User: What surface does this minibinder cover on Pal, the bacterial peptidoglycan-associated lipoprotein?

Target: MGTVYFPFNASDLTEEARATLAQNADYLARRPDTKVQIEGHCDNRGSTEYNLALGERRALSVKAYLVKLGVAPDRMEVISYGEERPADPDQSEEAFARNRRAEFKPLSP

Starting binder: NRIEEFAKSLKISLKYLKKEGKLDLAKESIADIVKTMIFVFGDEITKEELRKYLIEEAKDFLDPDNLEKIIDEIIDEVINNQ

Predicted complex (target, then binder):
Amino acid sequence: MGTVYFPFNASDLTEEARATLAQNADYLARRPDTKVQIEGHCDNRGSTEYNLALGERRALSVKAYLVKLGVAPDRMEVISYGEERPADPDQSEEAFARNRRAEFKPLSP
Amino acid sequence: NRIEEFAKSLKISLKYLKKEGKLDLAKESIADIVKTMIFVFGDEITKEELRKYLIEEAKDFLDPDNLEKIIDEIIDEVINNQ
């Protein structure tokens, strides 16, 4: 399942994010018993509280879009890690862009 | 509840922007949250409810003489550009 990326300080879904989520919805449709956790993440510019809230908004946007695409809400859980789990710990703009994301983690079964 | 919890994230964002001297970015943050709330809640929230929540969460951070006008302009822009 593909990772969704966000611009700085944004939780709105870009056209590229929506294309990725359409593919993720197709994946989930072929695996009707699968549940997923949607993880919201931020780069480290901002306070911990600010980034926890932003991460949660990002994950909720993703969940809402997948619901609109037909994924049952009870198959998806949302969590925010804020800035605490960077994909890339560097302080470059390229690293920041990789960190501003929503990831998908399978839940049991 | 879900809508109110989501709207509270605006206050958190504006507190941070104020603390950092970045309230010039407040309009962008409000616009992002408006887009997201409309997208997430759709028919569950009316324009009047959205307006009410946003004014309440932003009232301590924006010029009180212009608060309602700014919120209304942002909501209208988001809706018209959707």

Model: It covers a helical face of the target, including Y50, R57, L60 and Y65, and the neighbouring loops around N9 to D12 and G46. The binder meets this surface with its first two helices. All structures and outcomes here are model predictions, and none comes from an experiment.

User: Each step is compared with the parent, the best design so far. What does F39→M do in the binder's second helix?

Model: It is predicted to be very helpful, and the variant becomes the parent. F39 lies against target L13, A64, Y65 and K68, and methionine keeps all but L13. Lost contact does not explain a gain, but a flexible chain may fit this patch more comfortably than a rigid ring.

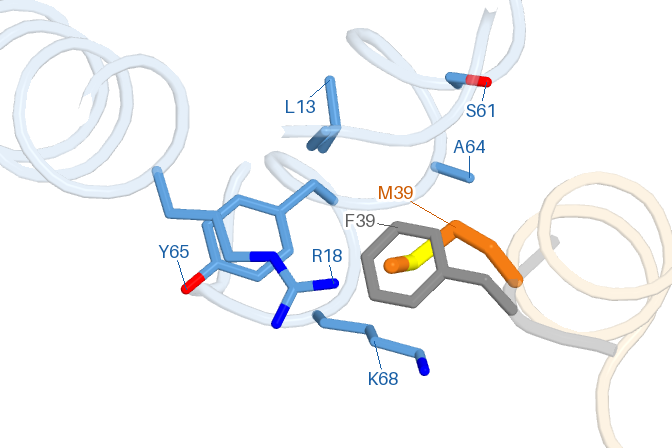
F39→M beside target L13, A64, Y65 and K68, with the old side chain gray, the new one orange and target residues blue. Only one of the repeated predictions is pictured each time, with dashes for its possible hydrogen bonds; the text follows the consensus of the predictions, so the two can differ.

User: What about I12→G in the binder's first helix?

Model: The prediction is strongly harmful, so I12 stays. Isoleucine rests against target E49, Y50 and A53, while glycine makes no lasting contact and the binder sits differently. Removing the side chain probably costs both a nonpolar support and some helix stability.

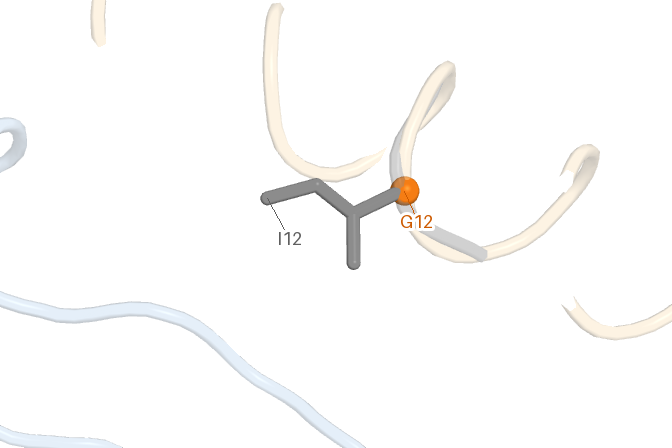
I12→G, with the old binder laid onto the new pose and no target residue near enough to draw.

User: And K35→R in the second helix?

Model: This is predicted to be harmless but no improvement, and the parent keeps lysine. Both side chains touch target D12, and arginine adds a salt bridge to it. Elsewhere, binder M39 gains contact with target L13 and S61, while binder S29 loses its hydrogen bond to target N9. The changes may offset each other.

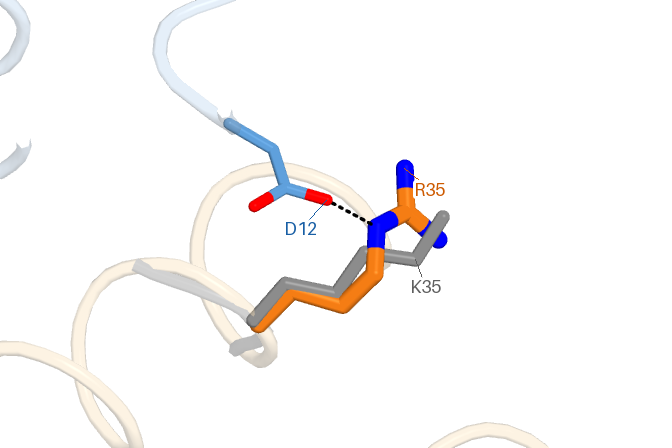
K35→R beside target D12.

User: How does F6→N fare in the first helix?

Model: It comes out as very harmful in the prediction and is dropped. The phenylalanine ring lies against target R57 and L60, whereas asparagine only grazes L60. Binder I12 also loses touch with target A53. A short polar group seems unable to cover the leucine and the arginine's hydrocarbon stem.

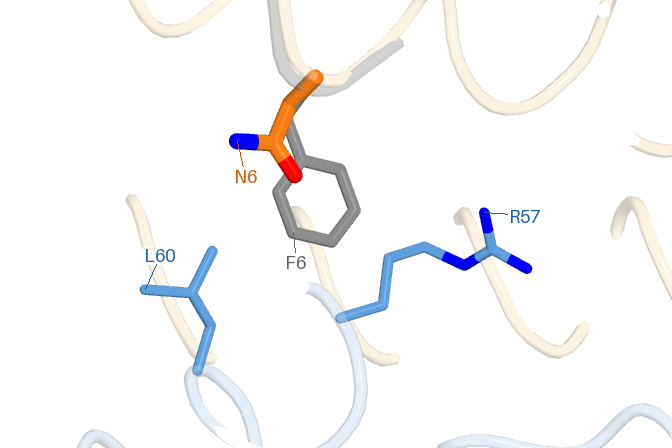
F6→N beside target R57 and L60.

User: What happens with D32→V in the second helix?

Model: Valine is predicted to be severely harmful, and D32 remains. Aspartate touches target A10 and hydrogen-bonds to the backbone of target S11 and D12, as well as to the S11 side chain. Valine's side chain cannot make such bonds, a likely cause. The variant has no reliable placement, however, so its contacts are unknown.

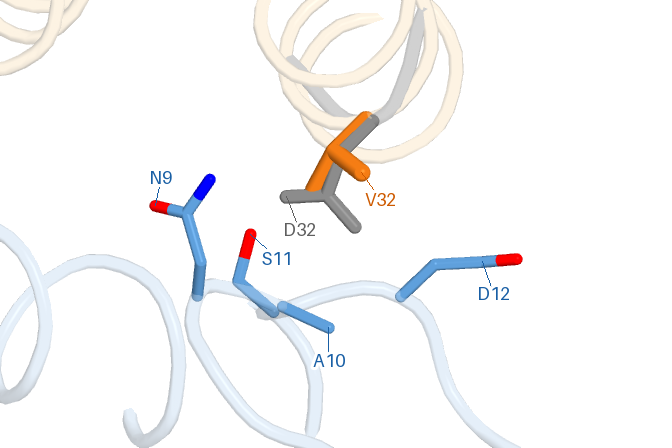
D32→V near target N9 to D12, with the variant laid onto the earlier design's pose.

User: And its neighbour, I33→E?

Model: A large harmful effect is predicted, leaving the parent as it is. Isoleucine sits against target R57, and glutamate forms a salt bridge with that arginine instead. The charge pair apparently fails to repay the lost nonpolar contact and the cost of drawing a carboxylate away from water.

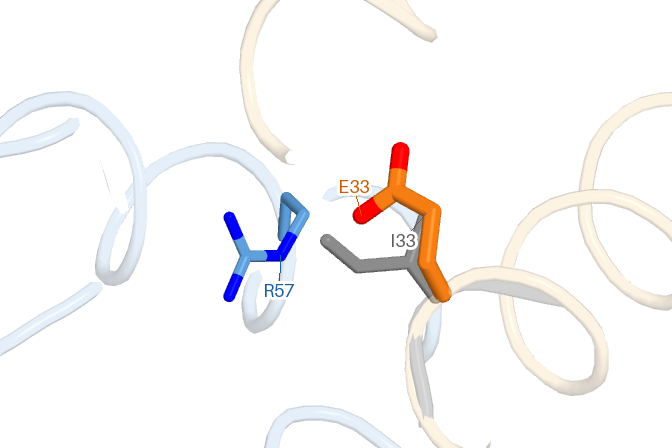
I33→E beside target R57.

User: What does K35→M do?

Model: It is predicted to be very harmful, so lysine stays. Methionine still touches target D12, and contact alone does not explain the drop. Since lysine and arginine perform alike, positive charge beside this aspartate is probably what matters.

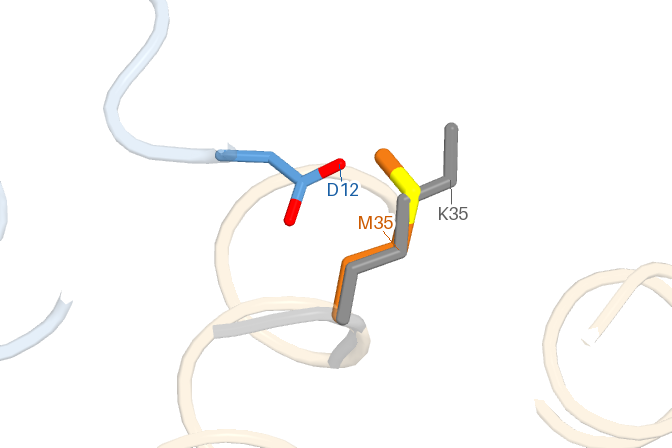
K35→M beside target D12.

User: Back in the first helix, what about Y16→I?

Model: The predictions call it harmful, and it is not kept. Tyrosine touches target G46 and Y50, while isoleucine meets E49 and Y50 in a shifted pose. Binder K19 gains a salt bridge to target E49, among other new contacts. But binder S9 loses its hydrogen bond to target R57, and binder I12 leaves target E49 and Y50. A short branched chain may lack the reach to hold the original arrangement.

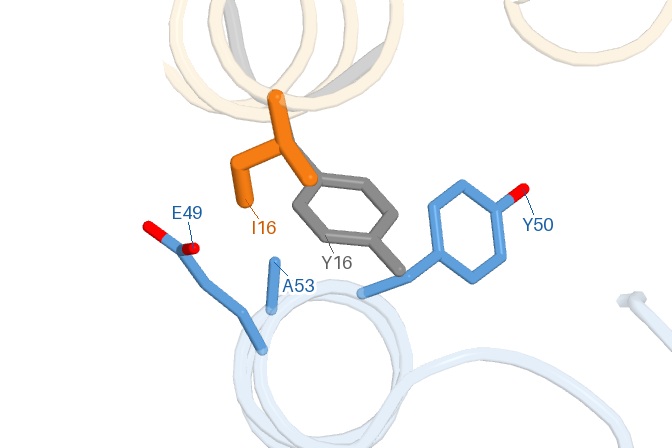
Y16→I near target E49, Y50 and A53, with the old binder laid onto the new pose.

User: And Y16→F?

Model: Phenylalanine is predicted to be helpful, and it joins M39 in the new parent. The ring keeps target G46 and Y50 and adds F8 and R45, although binder S13 loses contact with target Y50. Without the hydroxyl, the ring can plausibly settle more closely among the loops.

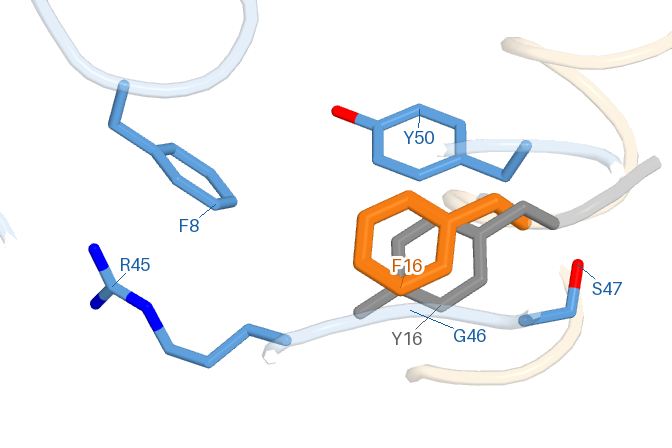
Y16→F beside target F8, R45, G46, S47 and Y50.

User: What does the binder substitution D32→M bring?

Model: It is predicted to be strongly harmful and is discarded. Methionine gives up aspartate's hydrogen bonds to the target's S11 and D12 and lies against target E56 and R57. The binder shifts, and its F6 and S9 both lose their contacts with target R57. Together with valine, this suggests that nonpolar chains cannot replace the polar link to the loop.

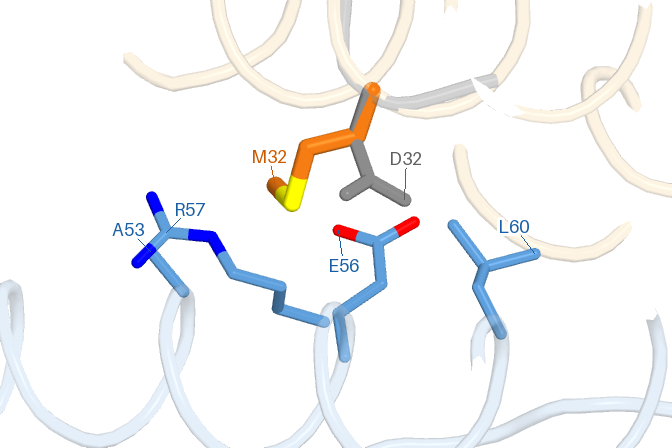
D32→M near target A53, E56, R57 and L60, with the old binder laid onto the new pose.

User: How about I12→T?

Model: Threonine is very harmful by prediction, so the parent is unchanged. It touches target E49 and Y50 just as isoleucine does, and binder M39 even gains target L13 and S61. The contacts offer no explanation, though a smaller, more polar side chain may cover this spot less well.

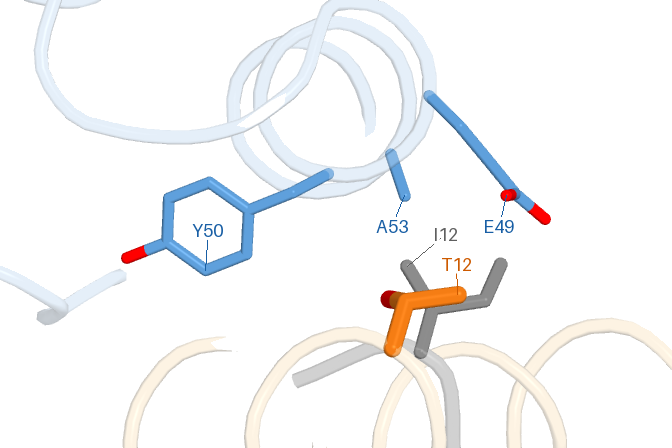
I12→T beside target E49, Y50 and A53.

User: What about K35→R now that the parent carries F16?

Model: Again it is predicted to be harmless, with no real gain, and K35 stays. Arginine keeps the contact with target D12 and adds the salt bridge. Either positive side chain appears to serve.

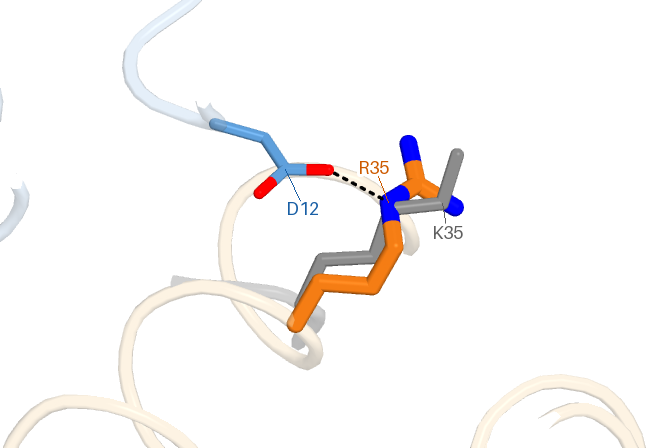
K35→R beside target D12.

User: And S13→V in the binder's first helix?

Model: That step is predicted to be very harmful and is not carried forward. Serine hydrogen-bonds to target R57, while valine leans on target Y50 instead. Binder F16 also loses target F8 and R45. Valine thus removes a polar link, and its bulk may disturb the nearby ring.

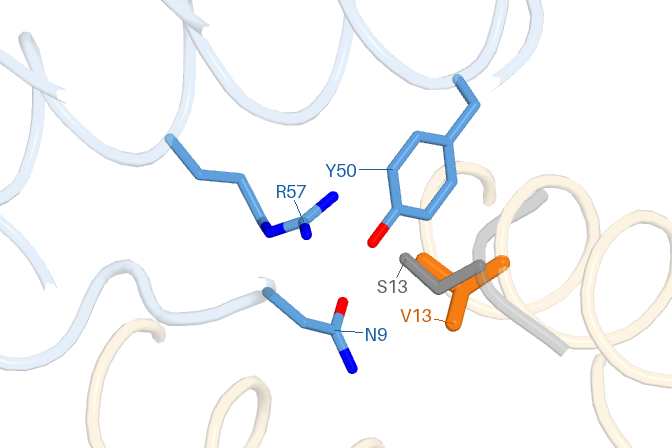
S13→V beside target N9, Y50 and R57.

User: What does I12→L do?

Model: A helpful effect is predicted, and L12 enters the parent. Leucine touches target E49 and Y50, as isoleucine does, while binder S13 gains a hydrogen bond to target N9. Leucine stays nonpolar, branches farther from the backbone and favors helices, which may seat this stretch better.

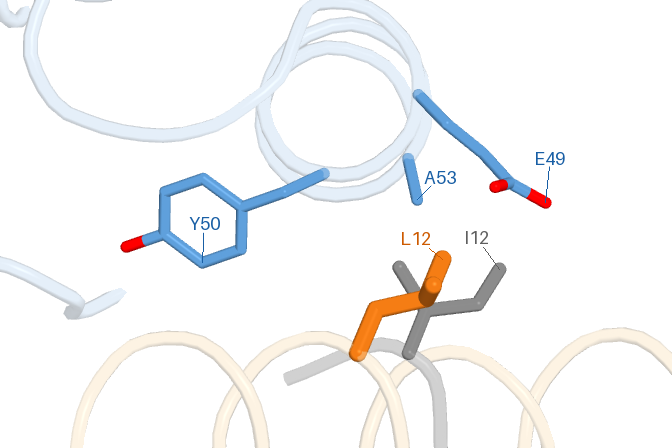
I12→L beside target E49, Y50 and A53.

User: And F16→W?

Model: Tryptophan is predicted to be strongly harmful, so F16 stays. Both rings touch target F8, R45, G46 and Y50. Binder S9 gains contact with target R57, but binder L12 loses target Y50 and binder S13 loses its bond to target N9. The larger ring probably pushes its neighbours out of place.

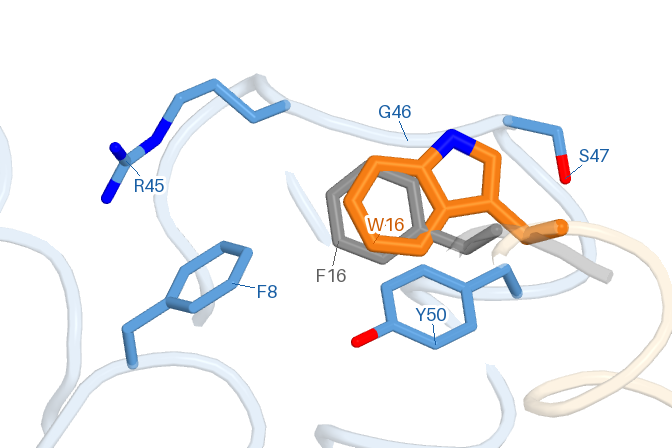
F16→W beside target F8, R45, G46, S47 and Y50.

User: How does L12→R fare?

Model: The predicted effect is very harmful, and leucine is retained. Arginine abandons target E49 and Y50, touching A53 and forming a salt bridge with E56. Binder S13 and S29 both lose their hydrogen bonds to target N9. The new charge pair seems a poor trade for leucine's nonpolar fit.

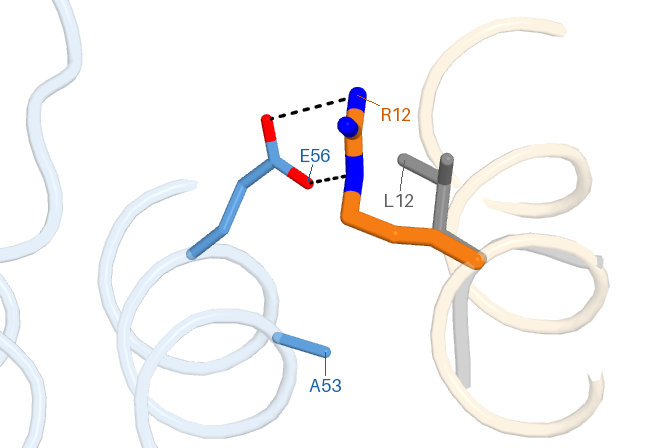
L12→R near target A53 and E56, with the old binder laid onto the new pose.

User: Which design is best overall, and what does this target want?

Model: The best carries F39→M, Y16→F and I12→L. It is predicted to be far better than the start, with a confidently modelled interface.

Final binder: NRIEEFAKSLKLSLKFLKKEGKLDLAKESIADIVKTMIMVFGDEITKEELRKYLIEEAKDFLDPDNLEKIIDEIIDEVINNQ

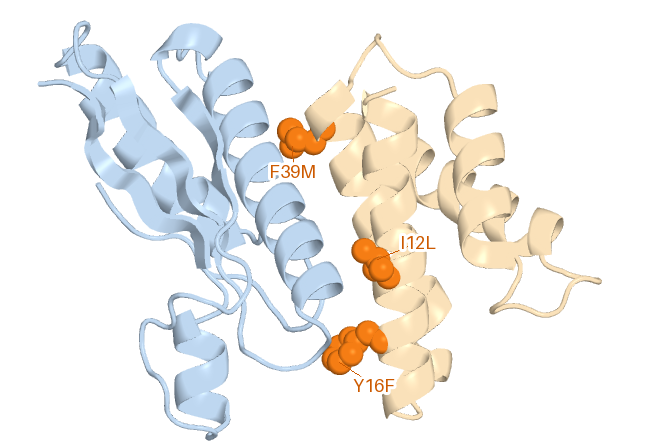
The final complex, with the target pale blue, the binder pale orange and side chains that differ from the start as orange spheres.

The predictions favor well-fitted nonpolar side chains around a polar centre. On the binder's first helix, F6 covers target R57 and L60, L12 meets target E49 and Y50, and F16 sits among target F8, R45, G46 and Y50. On the second, I33 rests against target R57, and flexible M39 suits target A64, Y65 and K68.

In the centre, they favor binder D32, which hydrogen-bonds to target S11 and D12 and, in this design, forms a salt bridge with target R57. They also favor small, polar binder S13 between target N9 and R57, and lysine or arginine at binder position 35 beside target D12. Binder S9, S29 and T36 add hydrogen bonds and V40 touches target L60, but these positions are untested.

The predictions argue against nonpolar replacements at binder positions 13, 32 and 35, shrinking position 6 or 12, and tryptophan or isoleucine at 16. They also disfavor trading nonpolar contact for a salt bridge at 12 or 33.